User: The target is the head closure knob, or possibly one domain of it: MRYDTLISFVKFRRGDYNAETGNYEKASPEKTVTHASVMNAGQETMRLLYGEIRQGALIVQIQGHFEQPFDRIEIAGKPYAVDQRRRLRTKETFIVSEVQ
The starting minibinder is: QSEEETARYLRRLANVEDEDSRNNALTILYLIARRARQGDLPFISPRLYRMLKRIIRRLEEAEEDEPEESQ

Computed backbone of the complex, before any changes:
């Protein structure tokens, strides 16, 4: 089974404004968990695209499509930014790199 | 990285036969093409960029699960 990794699509949320403190309250991000295929992008690909092998880059594929807005993909507790997204009729593929 | 090494890499990336590998390769190639257009990959010469575009077209023509045309 190739789609055996759990990932989360993460949407940041801002809490309600607290007029007494002048700050927004903390709000938990919205997370949607789905199964995905996750692979390393490979050394040569990382070197070409990111200039260094040490950059965490992954190829993520899901069955179907993720139709909601999101800010990050979380994999094994680490946040990733989407560098490339490709939507096919029956699946969706992402190239992601670790934030930071 | 030399133009020859990059061309060999692109041809190896394009040498795929199964749908999942082709989809992964196309996704990588789209990222390379976009970054090259933005000036972020200066070692991608105009000749390499044309080769890149030709490889993308060939792989898209072989694709069984076609990209969605809508936005």
């Amino acid at each position: 089974m190739r789609y055996d990794t759990l990932i989360s699509f993460v949407k940041f949320r801002r809490g309600d404004y607290n007029a007494e403190t002048g700050n927004y309250e903390k709000a938990s991000p919205e997370k949607t968990v789905t199964h995905a295929s996750v692979m390393n992008a490979g050394q040569e690909t990382m070197r070409l695209l990111y200039g260094e092998i040490r950059q965490g880059a992954l190829i993520v594929q899901i069955q179907g499509h993720f139709e909601q807005p999101f800010d990050r993909i979380e994999i094994a507790g680490k946040p990733y930014a989407v560098d490339q997204r490709r939507r096919l009729r029956t699946k969706e593929t992402f190239i992601v790199s670790e934030v930071q | 990285q030399s133009e020859e090494e990059t061309a060999r890499y692109l041809r190896r990336l394009a040498n795929v036969e199964d749908e999942d590998s082709r989809n992964n390769a196309l996704t990588i190639l789209y990222l390379i093409a976009r970054r090259a257009r933005q000036g972020d990959l200066p070692f991608i010469s105009p000749r390499l960029y044309r080769m890149l575009k030709r490889i993308i077209r060939r792989l898209e023509e072989a694709e069984e699960d076609e990209p969605e045309e809508s936005q």
Where do they meet?

Expert: The binder's second helix lies across target strands bearing Ile59, Gln84, Arg86 and Ile95. Its first helix meets a target helix at Glu44, Thr45 and Leu48, and its tail follows target Arg87 to Thr90. All structures and binding outcomes here are computed predictions, not measurements.

User: In the second helix, binder Thr27 rests against target Gln84, Arg86, Thr93 and Ile95. Would a Thr27Ser candidate outcompete the starting design?

Expert: No, it is predicted to lose. Serine hydrogen-bonds to target Thr93 but keeps only the packing against Ile95, suggesting that threonine's methyl group fills useful space.

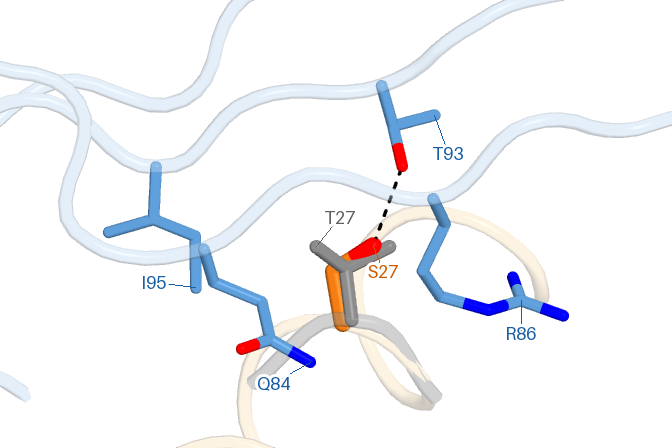
Thr27Ser, with the old side chain gray, the new one orange, and target Gln84, Arg86, Thr93 and Ile95 blue. The close-ups each come from a single predicted structure, whose polar contacts are dashed; the text follows the consensus of the predictions, so the two can differ.

User: Next door, binder Leu26 leans on target Arg86. How does Leu26Ile bind compared with the parent sequence?

Expert: It is predicted to bind more tightly and becomes the parent sequence. Isoleucine touches the same arginine, while binder Asp65 loses hydrogen bonds, so the contacts do not explain the gain.

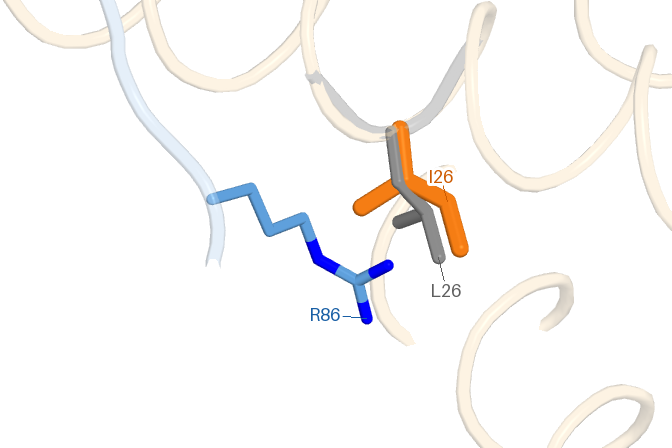
Leu26Ile beside target Arg86.

User: Return to binder Thr27, on the strands around target Thr93 and Ile95. Predict the effect of Thr27Ile on complex formation.

Expert: Complex formation is predicted to be favored, and the swap is kept. Isoleucine retains threonine's partners and adds target Arg85 and Phe94. With serine worse and isoleucine better, this spot appears to reward nonpolar bulk.

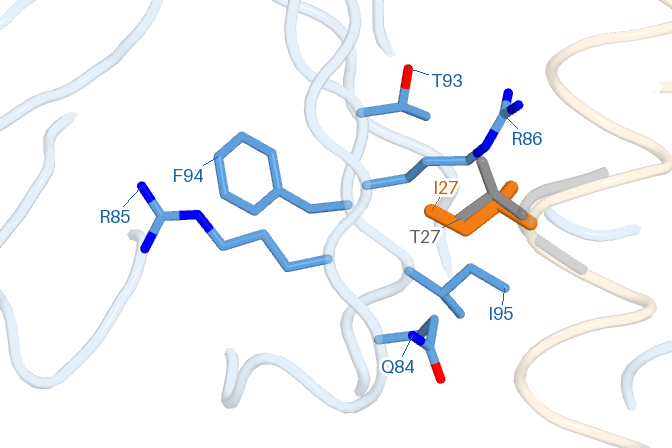
Thr27Ile among target Gln84, Arg85, Arg86, Thr93, Phe94 and Ile95.

User: In the first helix, binder Tyr9 contacts target Glu44, Thr45 and Leu48, hydrogen-bonding to Thr45. Does Tyr9His reduce affinity?

Expert: Yes, predicted affinity falls sharply. Histidine keeps those neighbors and even adds a hydrogen bond to target Glu44. Its smaller, more polar ring may cover this helix less well.

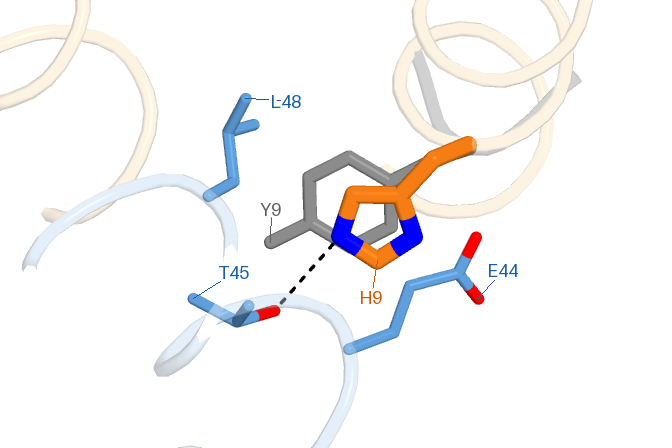
Tyr9His against target Glu44, Thr45 and Leu48.

User: Pro67, in the binder's tail, sits against target Leu88. Does Pro67Thr leave binding unchanged?

Expert: No, predicted binding drops a long way. Threonine finds no lasting contact, and binder Asn23 loses its hydrogen bonds to the target. Proline probably both supplies a nonpolar surface and stiffens the tail.

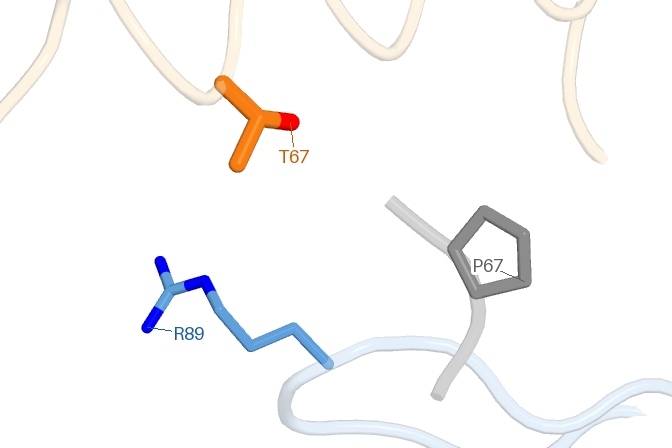
Pro67Thr near target Arg89, with the old binder laid onto the new pose.

User: Binder Tyr30 touches target Gln84 and Arg86, binder Leu31 touches target Leu49, Asp83, Gln84 and Ile95, and binder Glu66 pairs backbones with target Arg89. Is combining Tyr30Gln, Leu31Phe and Glu66Ile likely to hurt?

Expert: Yes, it is expected to hurt. In the binder, Gln30 only grazes its partners, Phe31 adds target Tyr50, and Ile66 keeps the backbone bond. This candidate alone cannot show which swap is responsible.

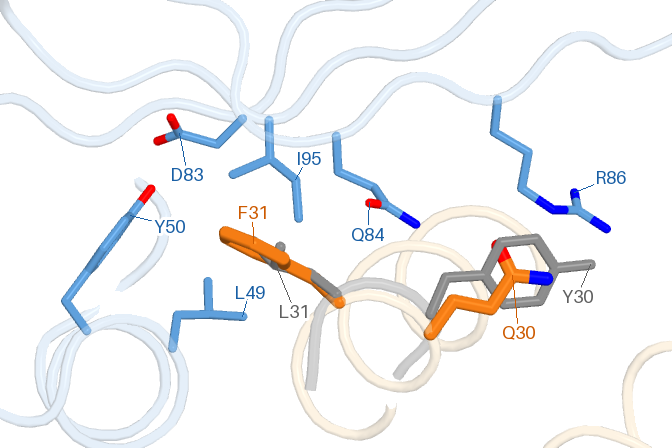
Leu31Phe and Tyr30Gln with target Leu49, Tyr50, Asp83, Gln84, Arg86 and Ile95.

User: Early in the second helix, binder Asp20 touches target Met1 and forms a salt bridge with Lys91. Would Asp20Tyr outcompete the parent sequence?

Expert: No, it is predicted to lose. Tyrosine reaches target Met1, Met39 and Gln61 and hydrogen-bonds to Ser37. That apparently fails to repay the lost charge, even though binder Glu19 takes over the salt bridge.

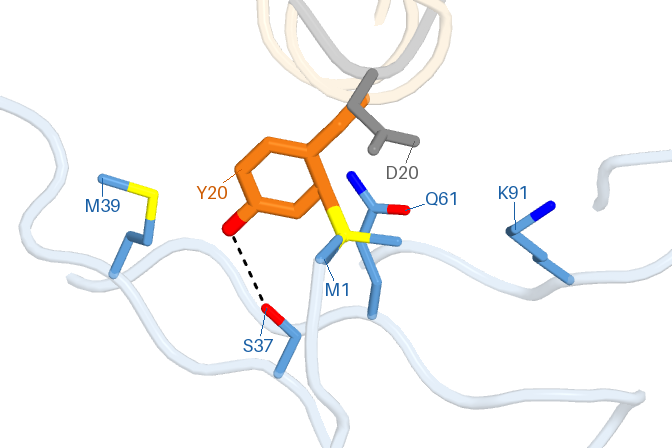
Asp20Tyr with target Met1, Ser37, Met39, Gln61 and Lys91.

User: Farther along that helix, binder Arg34 hydrogen-bonds to target Gln84 and the backbone of Asp83. Describe how Arg34Lys binds.

Expert: It is predicted to bind about as well as the parent sequence, which stays as it is. Lysine makes the same bonds, so either long, positive donor seems to serve.

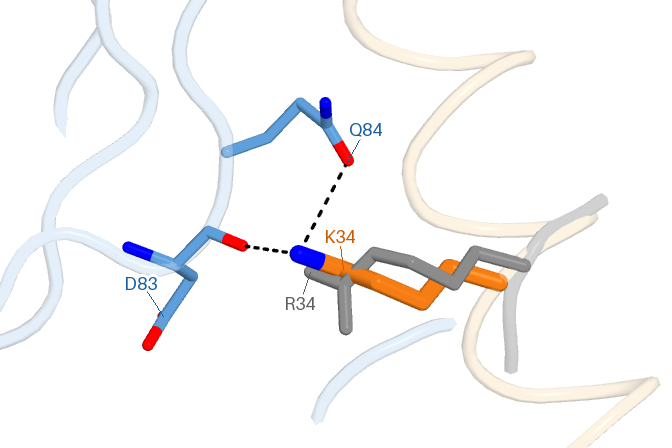
Arg34Lys beside target Asp83 and Gln84.

User: Binder Asp20 pairs with target Lys91, binder Arg34 bonds to target Asp83 and Gln84, and Glu60 in the binder's third helix grazes target Arg86. Predict the outcome of Asp20Glu, Arg34Lys and Glu60Arg together.

Expert: Complex formation is predicted to be favored, and all three enter the parent sequence. Binder Glu20 keeps the salt bridge and gains a hydrogen bond to target Gln61. Binder Lys34 bonds as before, while Arg60 brings a like charge near target Arg86. Glutamate's longer reach is a plausible reason, but no candidate isolates it.

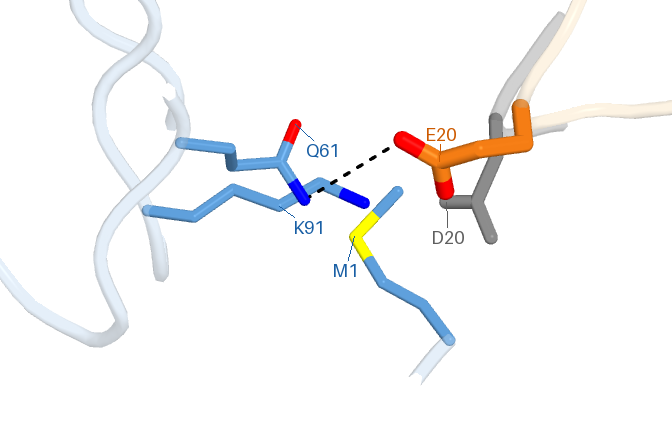
Asp20Glu with target Met1, Gln61 and Lys91.

User: Binder Glu3 and Arg54, in the first and third helices, have no stable target contact, and binder Asp65 only brushes the target loop from Leu88 to Lys91. Do Glu3Asp, Arg54Ala and Asp65Glu together reduce affinity?

Expert: Yes, predicted affinity is much lower. None of the new residues holds on to the target, and binder Lys34 loses its bond to target Gln84. The contacts explain little of so large a loss; effects on the binder's own fold are possible.

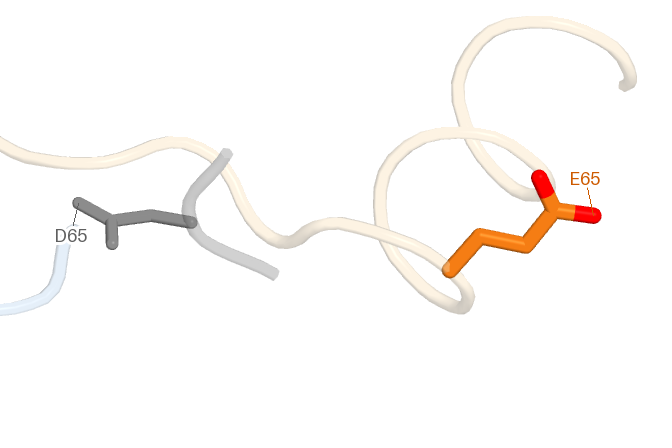
Asp65Glu, with the old binder laid onto the new pose and no target residue near enough to draw.

User: Binder Asn23 skims target Gln61, Arg86, Leu88 and Lys91, binder Asn24 rests on target Ile59, and binder Leu31 nestles by target Leu49 and Ile95. Do Asn23Thr, Asn24Gln and Leu31Trp together leave binding unchanged?

Expert: No, modeled binding falls steeply. Binder Thr23 makes only glancing contact, while Gln24 adds target Met39 and Trp31 adds target Tyr50. However, binder Ile28, Lys34 and Arg35 lose contacts. Tryptophan may crowd its neighbors, though the swaps cannot be separated.

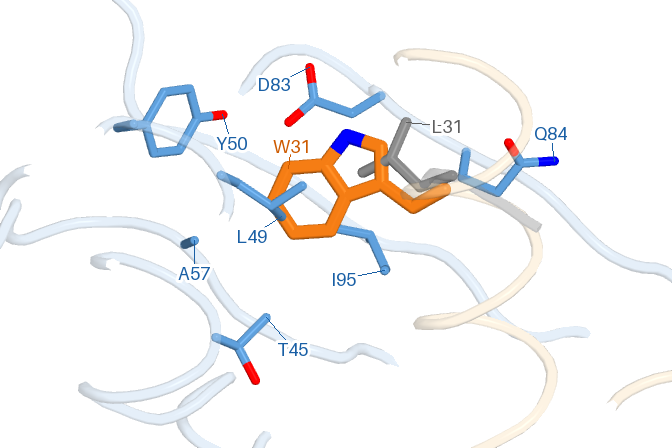
Leu31Trp among target Thr45, Leu49, Tyr50, Ala57, Asp83, Gln84 and Ile95.

User: Binder Tyr30 lies against target Gln84 and Arg86. Is Tyr30Arg likely to hurt the interaction?

Expert: Yes, it is predicted to hurt badly. The ring's packing gives way to a positive charge beside target Arg86, which probably repels it. Binder Arg35 also loses a salt bridge with target Asp83.

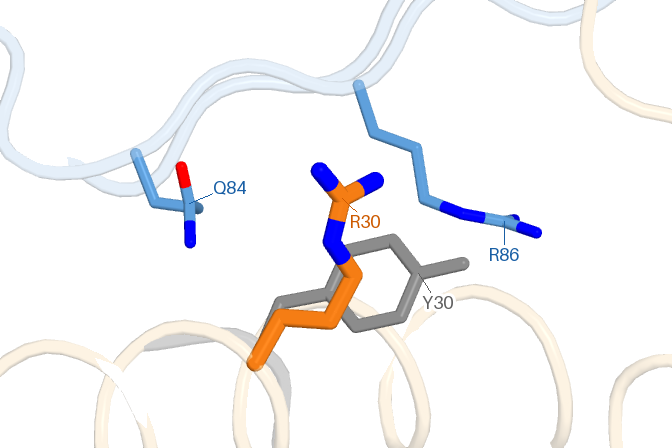
Tyr30Arg beside target Gln84 and Arg86.

User: Would Tyr30Gln alone, replacing that same ring, outcompete the parent sequence?

Expert: Plausibly not; the predictions are evenly matched, and tyrosine stays. Glutamine hardly reaches target Gln84 and Arg86, so the ring seems dispensable and arginine's problem is probably its charge. This also points toward Leu31Phe or Glu66Ile in the earlier combined loss, although the parent sequence differs.

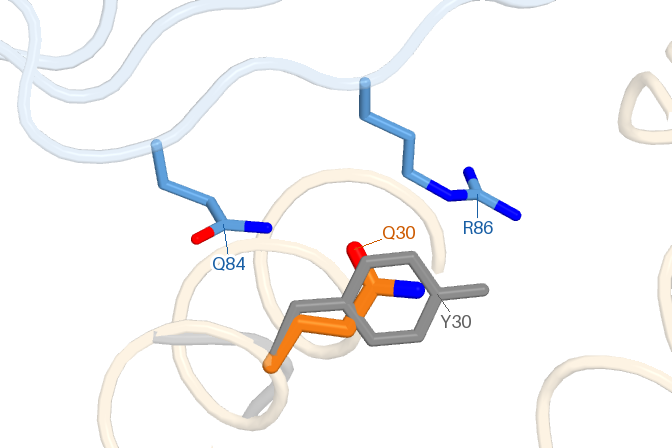
Tyr30Gln beside target Gln84 and Arg86.

User: In the first helix, binder Arg12 forms a salt bridge with target Glu44. Describe how Arg12Tyr binds.

Expert: It is predicted to bind far more weakly than the parent sequence. Tyrosine has no steady partner on the target, suggesting that the charge pair is an important anchor.

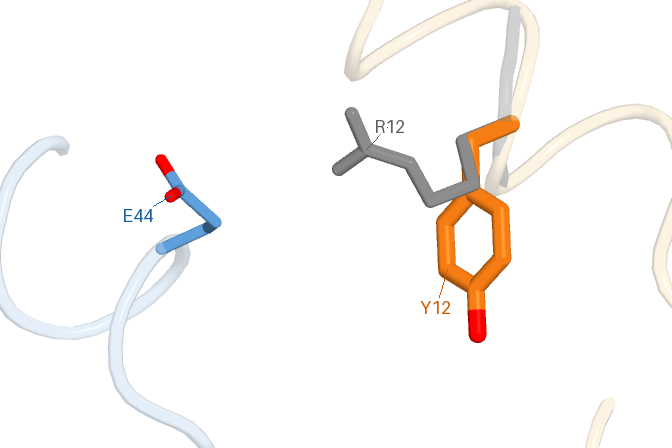
Arg12Tyr near target Glu44.

User: Binder Glu20 bonds to target Gln61 and Lys91. Predict the effect of Glu20Val on complex formation.

Expert: It is predicted to be strongly disfavored. Valine touches target Arg2 and Tyr3, with a backbone hydrogen bond to Gln61, while binder Ile26 and Ile27 lose packing. As with tyrosine here, removing the acid seems costly, and it may also unseat the helix.

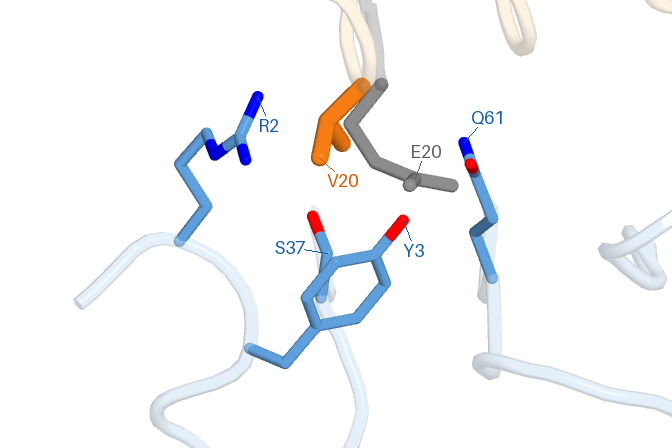
Glu20Val with target Arg2, Tyr3, Ser37 and Gln61, the old binder laid onto the new pose.

User: Binder Ile26 rests against target Arg86. Does Ile26Thr reduce affinity?

Expert: Yes, computed affinity drops greatly. Threonine still touches that arginine, as leucine and isoleucine do, so the contact alone explains nothing. Isoleucine's size and shape may best match the arginine's hydrocarbon stem.

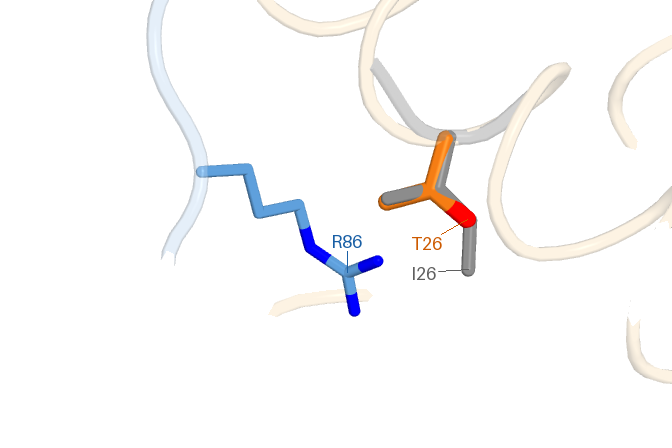
Ile26Thr beside target Arg86.

User: At the start of the tail, binder Glu63 forms a salt bridge with target Arg86. Does Glu63Tyr leave binding unchanged?

Expert: No, predicted binding is far weaker. The candidate cannot be placed reliably on the target, so its contacts are unknown. Losing the charge pair is a reasonable guess at the cause.

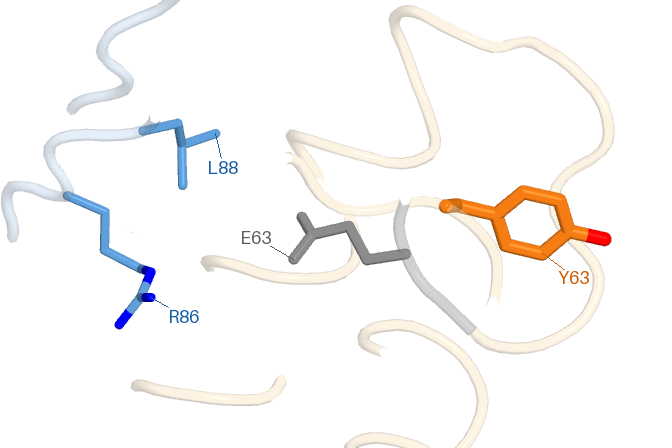
Glu63Tyr with target Arg86 and Leu88.

User: Which design is best overall?

Expert: The one carrying Asp20Glu, Leu26Ile, Thr27Ile, Arg34Lys and Glu60Arg is predicted to bind far better than the start, with a confidently modeled interface. Its sequence is: QSEEETARYLRRLANVEDEESRNNAIIILYLIAKRARQGDLPFISPRLYRMLKRIIRRLREAEEDEPEESQ

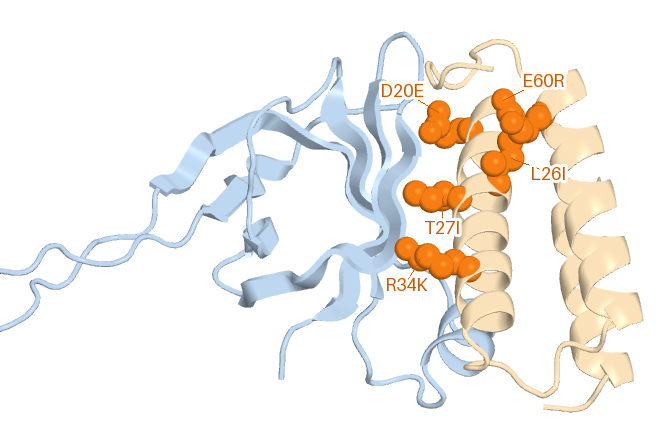
The final complex, with the target pale blue, the binder pale orange, and side chains that differ from the start as orange spheres.

User: What does this target want from a binder?

Expert: The predictions favor a nonpolar center, with isoleucine at binder positions 26 and 27 covering the strands around target Arg86. Around it they favor complementary charges: binder Arg12 with target Glu44, binder Glu20 with target Lys91 and, less certainly, binder Glu63 with target Arg86. Binder Tyr9 on the target helix and binder Pro67 on target Leu88 are also worth keeping.

Binder position 34 accepts arginine or lysine, and position 30 accepts tyrosine or glutamine. The predictions discourage arginine at 30, smaller polar residues at 9, 26 or 27, and trading salt bridges for uncharged side chains. Leucine looks safer than an aromatic ring at 31, though that evidence comes only from combined swaps.